# A nanobody against a Bacteroides DUF4248 domain-containing protein

The starting design was a 117-residue nanobody (VHH) directed at a DUF4248 domain-containing protein from Bacteroides, of which the sequence shown may be a single domain.

Target: MENHCIEEPFVIRSYSKSELAHLYNPDMPIVPAMRKMRYWISRNPDLHKAMYQAAESPGDHRYTRRQVRLIVNTLGEP

Starting nanobody: EVQLVESGGGLVQPGGSLRLSCAASGGTIEFSLVGWFRQAPGKEREFVAAIFVLLGKTAYADSVKGRFTISADNSKNTAYLQMNSLKPEDTAVYYCAKLRLDGSYDWGQGTLVTVSS

A model of the two together, with the target as the first chain:
């Protein structure tokens, strides 16, 4: 069954860091894509500061829903 | 914080064109949402256009769709507003703004656009 005729709208929810990085840079290998996401976040100081509050840390495997909303509201949807 | 300086305003006849520039310093705009707002005498400041600079996604007020185009040049750290088919109703001070996450803005000082015969 081919499922290419339906693209899911982007949904604000939690994503693994690799998932979200792939959505923003689909033509790039996963590790460089994740590195680019961290670079983009670090180059926006307000975004970087807001990303890591409470139980959220740079070492987490996932972005929380809150973090994803911040990223999208700053950089736009993938 | 990013400092924003607008330029390119002036007097133009109806139907004419102007390009506004918003030069940023103290940080890059590439990873930010940048917008243009305007305020006519005696009126509230209103949204005109915005761009998510990195991905290039844009939004426009209905009153300017099809006439105005927002863009950015990351190499010059500058956003632009191309204004075509100008009308007297477009007369206003135009402000560039960088939207902060808390909903507040870093504002430029504004550039006056007058559309008059």
């Amino acid at each position: 069954m081919e499922n290419h005729c339906i693209e899911e709208p982007f949904v604000i929810r939690s994503y693994s860091k690799s998932e979200l990085a792939h959505l923003y840079n689909p033509d790039m290998p996963i590790v460089p894509a994740m590195r680019k996401m961290r670079y983009w976040i670090s180059r926006n100081p307000d975004l970087h500061k807001a990303m890591y509050q409470a139980a959220e840390s740079p070492g987490d495997h996932r972005y929380t829903r809150r973090q994803v909303r911040l990223i999208v509201n700053t950089l736009g949807e993938p | 914080e990013v400092q924003l300086v607008e330029s390119g305003g002036g007097l133009v006849q109806p139907g004419g064109s102007l390009r506004l520039s918003c030069a940023a310093s103290g940080g890059t705009i590439e990873f930010s949402l940048v917008g243009w707002f305007r305020q006519a005498p005696g009126k509230e400041r209103e949204f005109v256009a915005a761009i998510f600079v990195l991905l290039g996604k844009t939004a426009y007020a209905d009153s300017v769709k099809g006439r105005f185009t927002i863009s950015a040049d990351n190499s010059k750290n500058t956003a632009y507003l191309q204004m075509n088919s100008l009308k007297p109703e477009d007369t206003a001070v135009y402000y560039c703004a960088k939207l902060r996450l808390d909903g507040s803005y870093d504002w430029g000082q504004g550039t006056l656009v007058t559309v008059s015969s």

Residues are numbered sequentially along each chain, without an antibody numbering scheme. All structures and outcomes were computed, and none was checked by experiment.

The nanobody sat on a largely helical surface. In CDR1, Phe31 lay against the target's Trp40 and Arg43 and made a backbone hydrogen bond to Asn44. In CDR2, Phe52 covered the target's Asn73 to Gly76, Leu54 met Trp40, Leu55 met Tyr24 and Gly76, and Lys57 hydrogen-bonded to the backbone of Glu77 and Pro78. In CDR3, Lys98 formed a salt bridge with the target's Asp46, and Leu101 rested on Asp46, Leu47 and Leu70.

Each mutant was made from and compared with the reference, the best design up to that point, initially the starting nanobody.

## CDR1 and CDR2 around the target's Trp40 and C-terminal end

With threonine in place of Leu54 in CDR2, the mutant ranked lower. Leucine had packed against the target's Trp40, whereas the mutant could not be placed with confidence. The shorter, more polar threonine probably covered the indole ring less well.

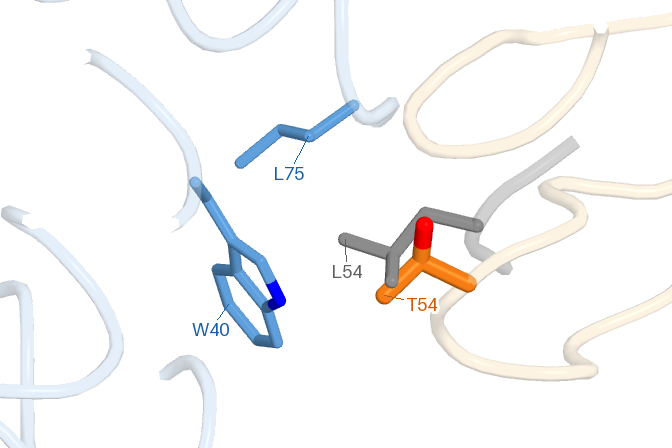
Threonine in place of Leu54 near the target's Trp40 and Leu75, with the old side chain gray, the new one orange and target residues blue. Dashes in these pictures mark polar contacts in a single prediction; the text goes by what most predictions agree on, which may be fewer bonds.

Tyrosine in place of Leu33 in CDR1 was expected to hurt. The leucine had only grazed the target's Asn73 and Thr74, and the mutant had no reliable pose. A rigid ring may have been hard to accommodate there, although such sparse contacts gave little evidence.

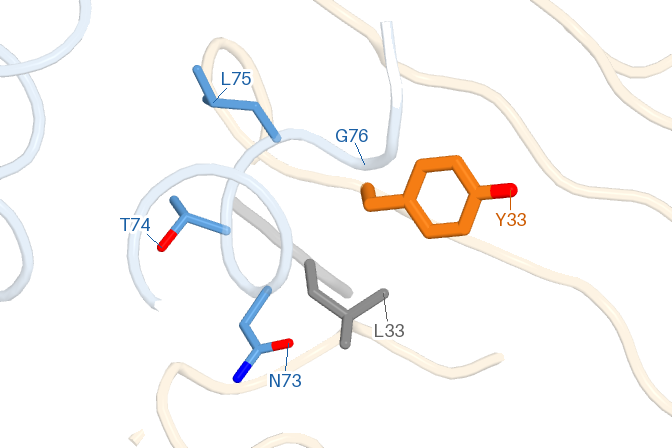
Tyrosine in place of Leu33, with the target's Asn73 to Gly76.

The modelled interface deteriorated sharply with serine in place of Leu55 in CDR2. Leucine had lain against the target's Tyr24 and Gly76, and without it the binding mode became uncertain. A small hydroxyl side chain presumably offered too little nonpolar surface to the tyrosine ring.

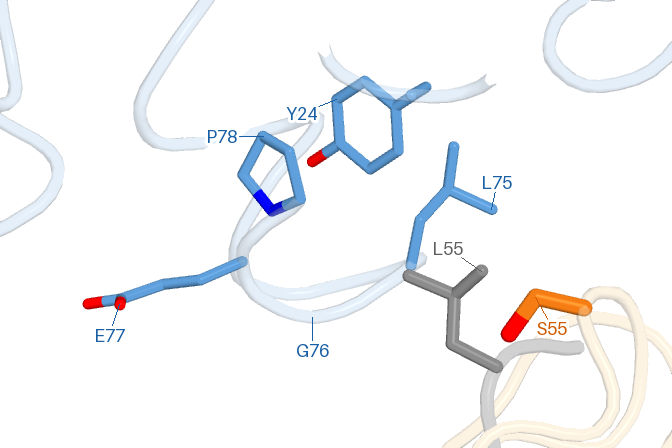
Serine in place of Leu55, with the target's Tyr24 and Leu75 to Pro78.

A mutant carrying tyrosine in place of Leu54 was inferior by the score. No dependable pose emerged to show the new ring against the target's Trp40. Since both a smaller and a larger residue had fared worse, leucine's size and shape seemed to matter.

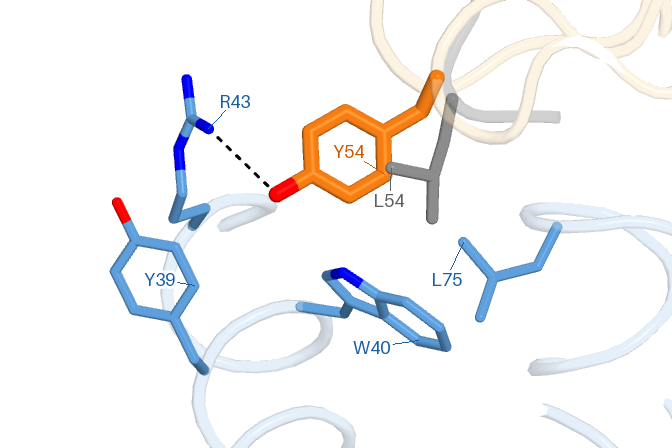
Tyrosine in place of Leu54, with the target's Tyr39, Trp40, Arg43 and Leu75.

## CDR3 and the stretch around the target's Thr74

Tryptophan in place of Leu101 in CDR3 ranked lower. Leucine had fitted against the target's Asp46, Leu47 and Leu70, but the mutant's position was unresolved. The indole may have been too bulky for that space.

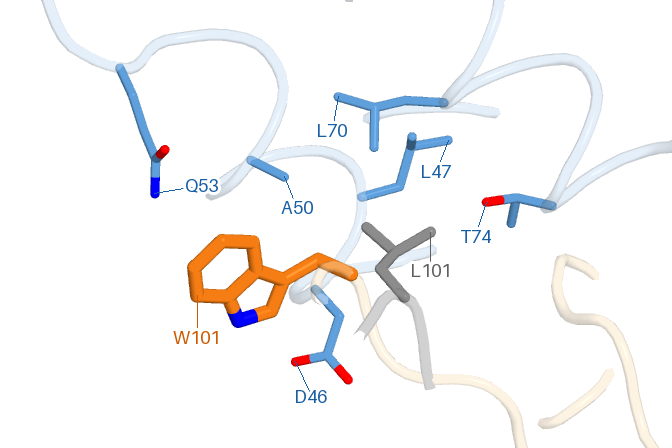
Tryptophan in place of Leu101, with target residues including Asp46, Leu47 and Leu70.

Glutamine in place of Phe52 in CDR2 left the ranking essentially unchanged. Phenylalanine had spanned the target's Asn73 to Gly76, while glutamine touched only Leu75, and the nanobody shifted. Its Phe31 lost both the packing on the target's Trp40 and the hydrogen bond to Asn44. In exchange, the nanobody's Glu30 formed a salt bridge with Arg43, its Leu33 made a backbone-to-backbone hydrogen bond with Thr74, and its Lys57 packed on Pro78. Gains and losses apparently balanced, and Phe52 was kept.

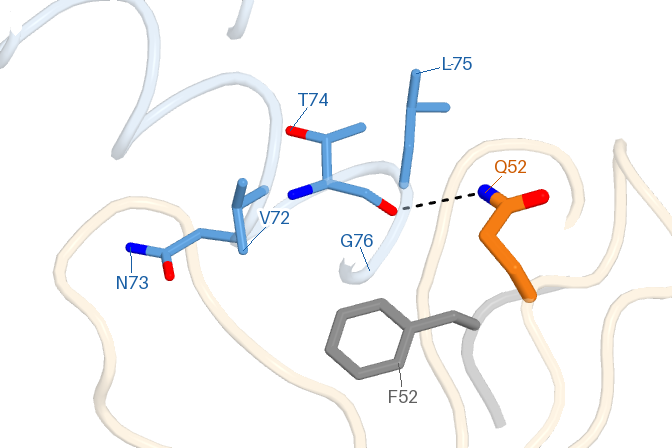
Glutamine in place of Phe52, with the target's Val72 to Gly76.

Isoleucine in place of Leu33 was expected to hurt. Leucine's contact with the target's Asn73 and Thr74 had been marginal, yet its isomer gave no trustworthy pose. Branching next to the backbone may have been unfavorable, but the contacts did not explain the result. The starting design remained the reference.

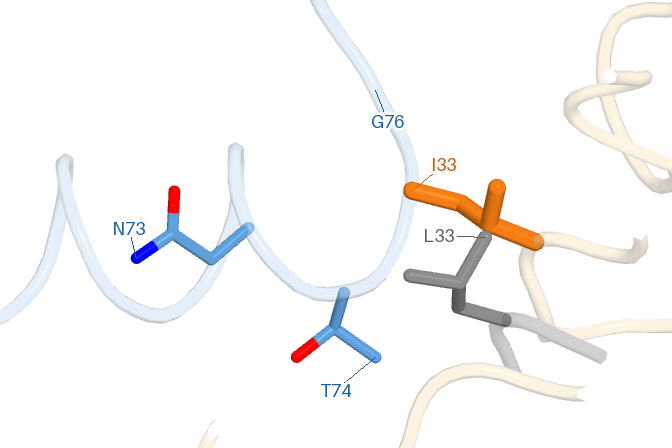
Isoleucine in place of Leu33, with the target's Asn73, Thr74 and Gly76.

## Contacts with the target's backbone

The next mutant combined arginine in place of Lys57 in CDR2 with asparagine in place of Leu101 in CDR3, and the modelled interface improved. Arginine kept lysine's packing on the target's Glu77 and its hydrogen bonds to the backbone of Glu77 and Pro78. Asparagine gave up leucine's contacts with the target's Leu47 and Leu70, packed on Asp46 and Ala50, and hydrogen-bonded to the Asp46 backbone. A compact, neutral amide plausibly suited this partly polar spot, but neither replacement was tested alone, so neither could be credited. Both were carried forward in the new reference.

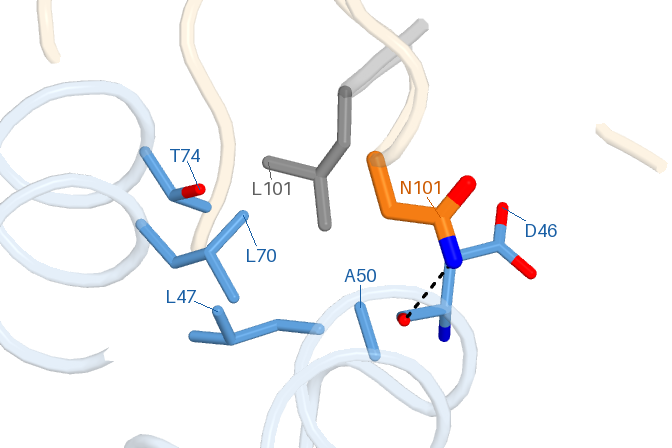
Asparagine in place of Leu101, with target residues including Asp46, Leu47, Ala50 and Leu70.

Proline in place of Ser32 in CDR1, together with glycine in place of Arg57, ranked far lower. Serine had hydrogen-bonded to the target's Asn44, and arginine had held the backbone of Glu77 and Pro78. No convincing pose remained. Proline lacks a hydrogen-bond donor and constrains the backbone, while glycine has no side chain to reach the target, so either or both could have been responsible.

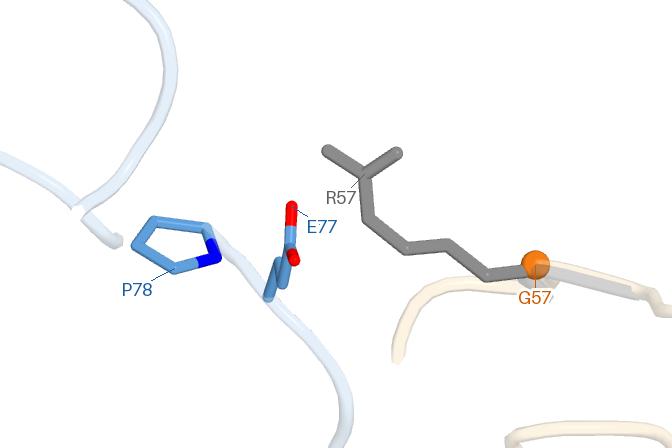
Glycine in place of Arg57, with the mutant laid onto the earlier design's pose beside the target's Glu77 and Pro78.

## The target's aromatic residues and Asp46

Asparagine in place of Leu55 was markedly inferior by the score. In this reference, leucine had packed on the target's Tyr24, and the mutant could not be positioned reliably. Asparagine is close to leucine in size, which suggested that the site needed nonpolar character as well as volume.

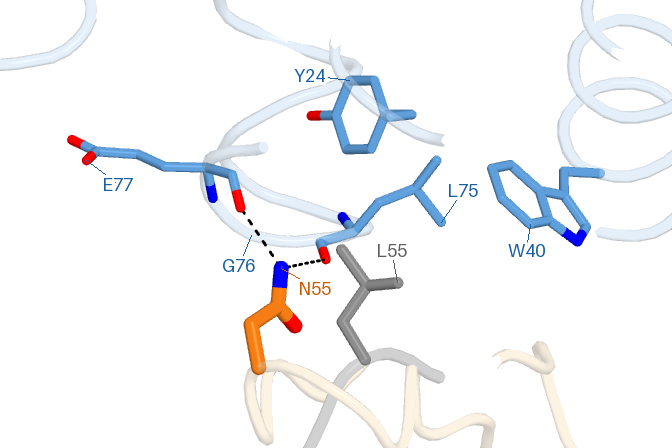
Asparagine in place of Leu55, with target residues including Tyr24, Trp40 and Gly76.

With tyrosine in place of Phe31 in CDR1, the modelled interface deteriorated greatly. Tyrosine nevertheless kept the packing on the target's Trp40 and Arg43 and the backbone hydrogen bond to Asn44. The only loss was the bond from the nanobody's neighboring Ser32 to Asn44. The added hydroxyl may have been poorly accommodated, but the contacts hardly accounted for so large a drop.

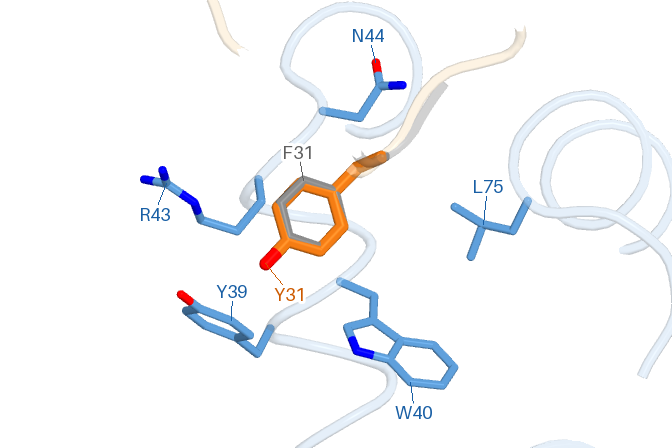
Tyrosine in place of Phe31, with target residues including Tyr39, Trp40, Arg43 and Asn44.

Phenylalanine in place of Leu54 was expected to hurt substantially. Leucine had touched both Trp40 and Leu75 of the target in this reference, whereas the mutant's placement was doubtful. As with threonine and tyrosine, a poor match in shape was the likely cause, since a wholly nonpolar ring did not serve either.

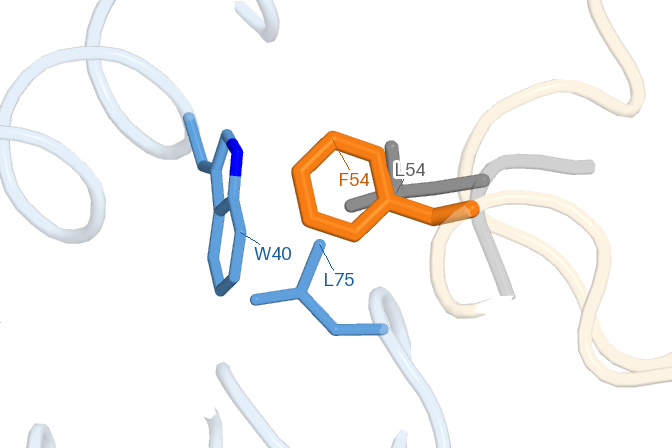
Phenylalanine in place of Leu54, with the target's Trp40 and Leu75.

Aspartate in place of Asn101 ranked much lower. Asparagine had packed on the target's Asp46 and Ala50 and bonded to the Asp46 backbone, and the mutant yielded no credible pose. Aspartate has nearly the same shape but lacks the amide donor and brings a negative charge next to Asp46, and either difference could explain the decline.

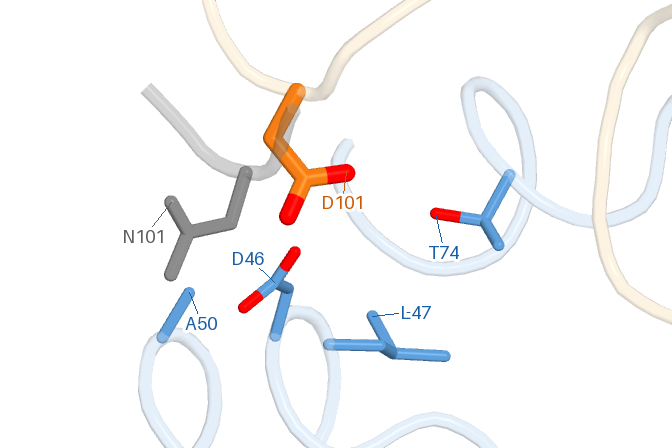
Aspartate in place of Asn101, with the target's Asp46, Leu47, Ala50 and Thr74.

The mutant with glutamine in place of Leu55 was far inferior by the score. Leucine's packing on the target's Tyr24 gave way to an uncertain binding mode. Polar side chains of different lengths had thus all fared badly, consistent with a need for hydrophobic contact. The reference stayed unchanged.

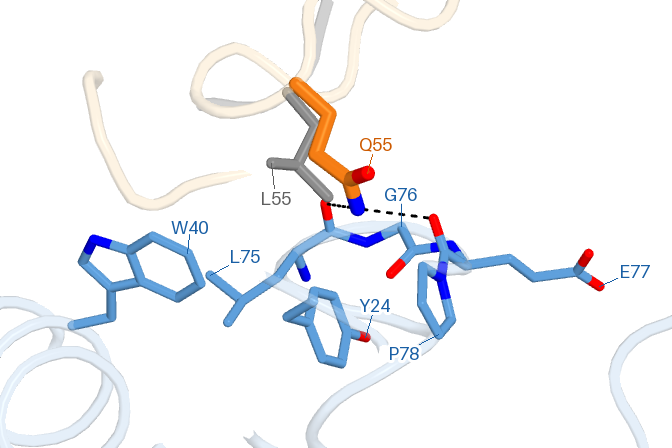
Glutamine in place of Leu55, with the target's Tyr24, Trp40 and Leu75 to Pro78.

## CDR1 and CDR3 beside the target's Thr74 and Asp46

Arginine in place of Leu33 was expected to help. Where leucine had only brushed the target's Asn73 and Thr74, the new residue made a backbone-to-backbone hydrogen bond with Thr74, although the nanobody's Ser32 lost its bond to Asn44. Because the new bond involved the main chain, the side chain's role may have been indirect. A flexible, unbranched stem perhaps let the loop settle closer than tyrosine or isoleucine had in the starting design. This mutant became the reference.

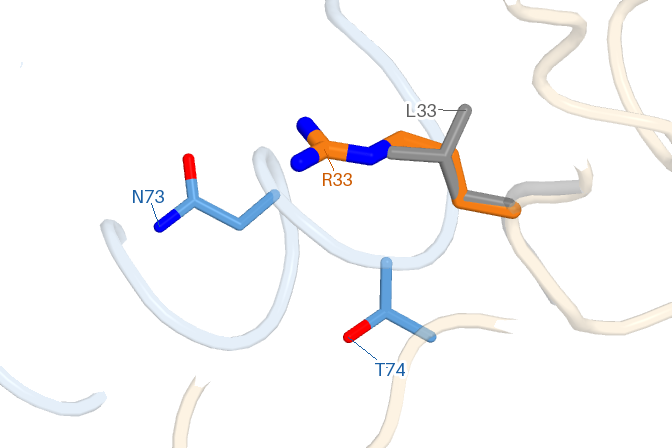
Arginine in place of Leu33, with the target's Asn73 and Thr74.

With isoleucine in place of Arg100 in CDR3, the modelled interface improved. Arginine had scarcely reached the target's Asp46, whereas isoleucine packed against it, and the nanobody's Asn101 ceased to do so. The nanobody regained the bond from Ser32 to the target's Asn44 and the salt bridge from Lys98 to Asp46, although its Asp106 also came near the like-charged Asp46. Isoleucine may have seated the loop so that Lys98 could pair with that acid. The replacement was retained.

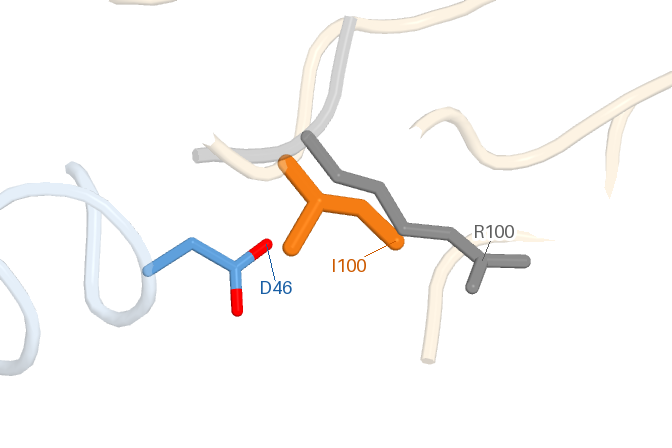
Isoleucine in place of Arg100, with the target's Asp46.

## The resulting complex

The best design carried Arg33, Arg57, Ile100 and Asn101. It ranked far higher than the start, and its interface was predicted with confidence.

Final nanobody: EVQLVESGGGLVQPGGSLRLSCAASGGTIEFSRVGWFRQAPGKEREFVAAIFVLLGRTAYADSVKGRFTISADNSKNTAYLQMNSLKPEDTAVYYCAKLINDGSYDWGQGTLVTVSS

In this model, the nanobody's Arg33 also packed on the target's Thr74 and bonded to the Asn73 backbone. Its Asp102 formed a salt bridge with the target's Arg69 and a hydrogen bond with Asn73, while Asn101 no longer made a notable contact.

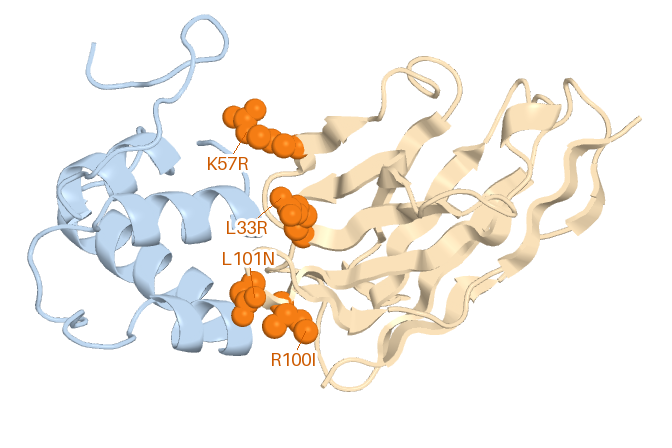
The whole final complex, with the target pale blue, the nanobody pale orange and side chains that differ from the start as orange spheres.

## What the target wants from a binder

The predictions favored a closely fitted nonpolar center, with the binder's Phe31 and Leu54 on the target's Trp40 and its Leu55 on Tyr24. The binder's Phe52 covered the target's Asn73 to Gly76, although glutamine was tolerated there in a shifted pose.

Around this center, the models favored long basic side chains at binder positions 33 and 57, near the backbone of the target's C-terminal stretch, and kept Ser32 bonded to the target's Asn44. Beside the target's Asp46, they favored Lys98 for charge pairing, isoleucine at 100 for packing and a compact neutral residue at 101, where asparagine gained only in company with Arg57. The binder's Asp102 complemented the target's Arg69.

The predictions argued against polar residues at binder position 55, threonine or aromatic rings at 54, tyrosine at 31, tyrosine or isoleucine at 33, tryptophan or aspartate at 101, and proline at 32 combined with glycine at 57.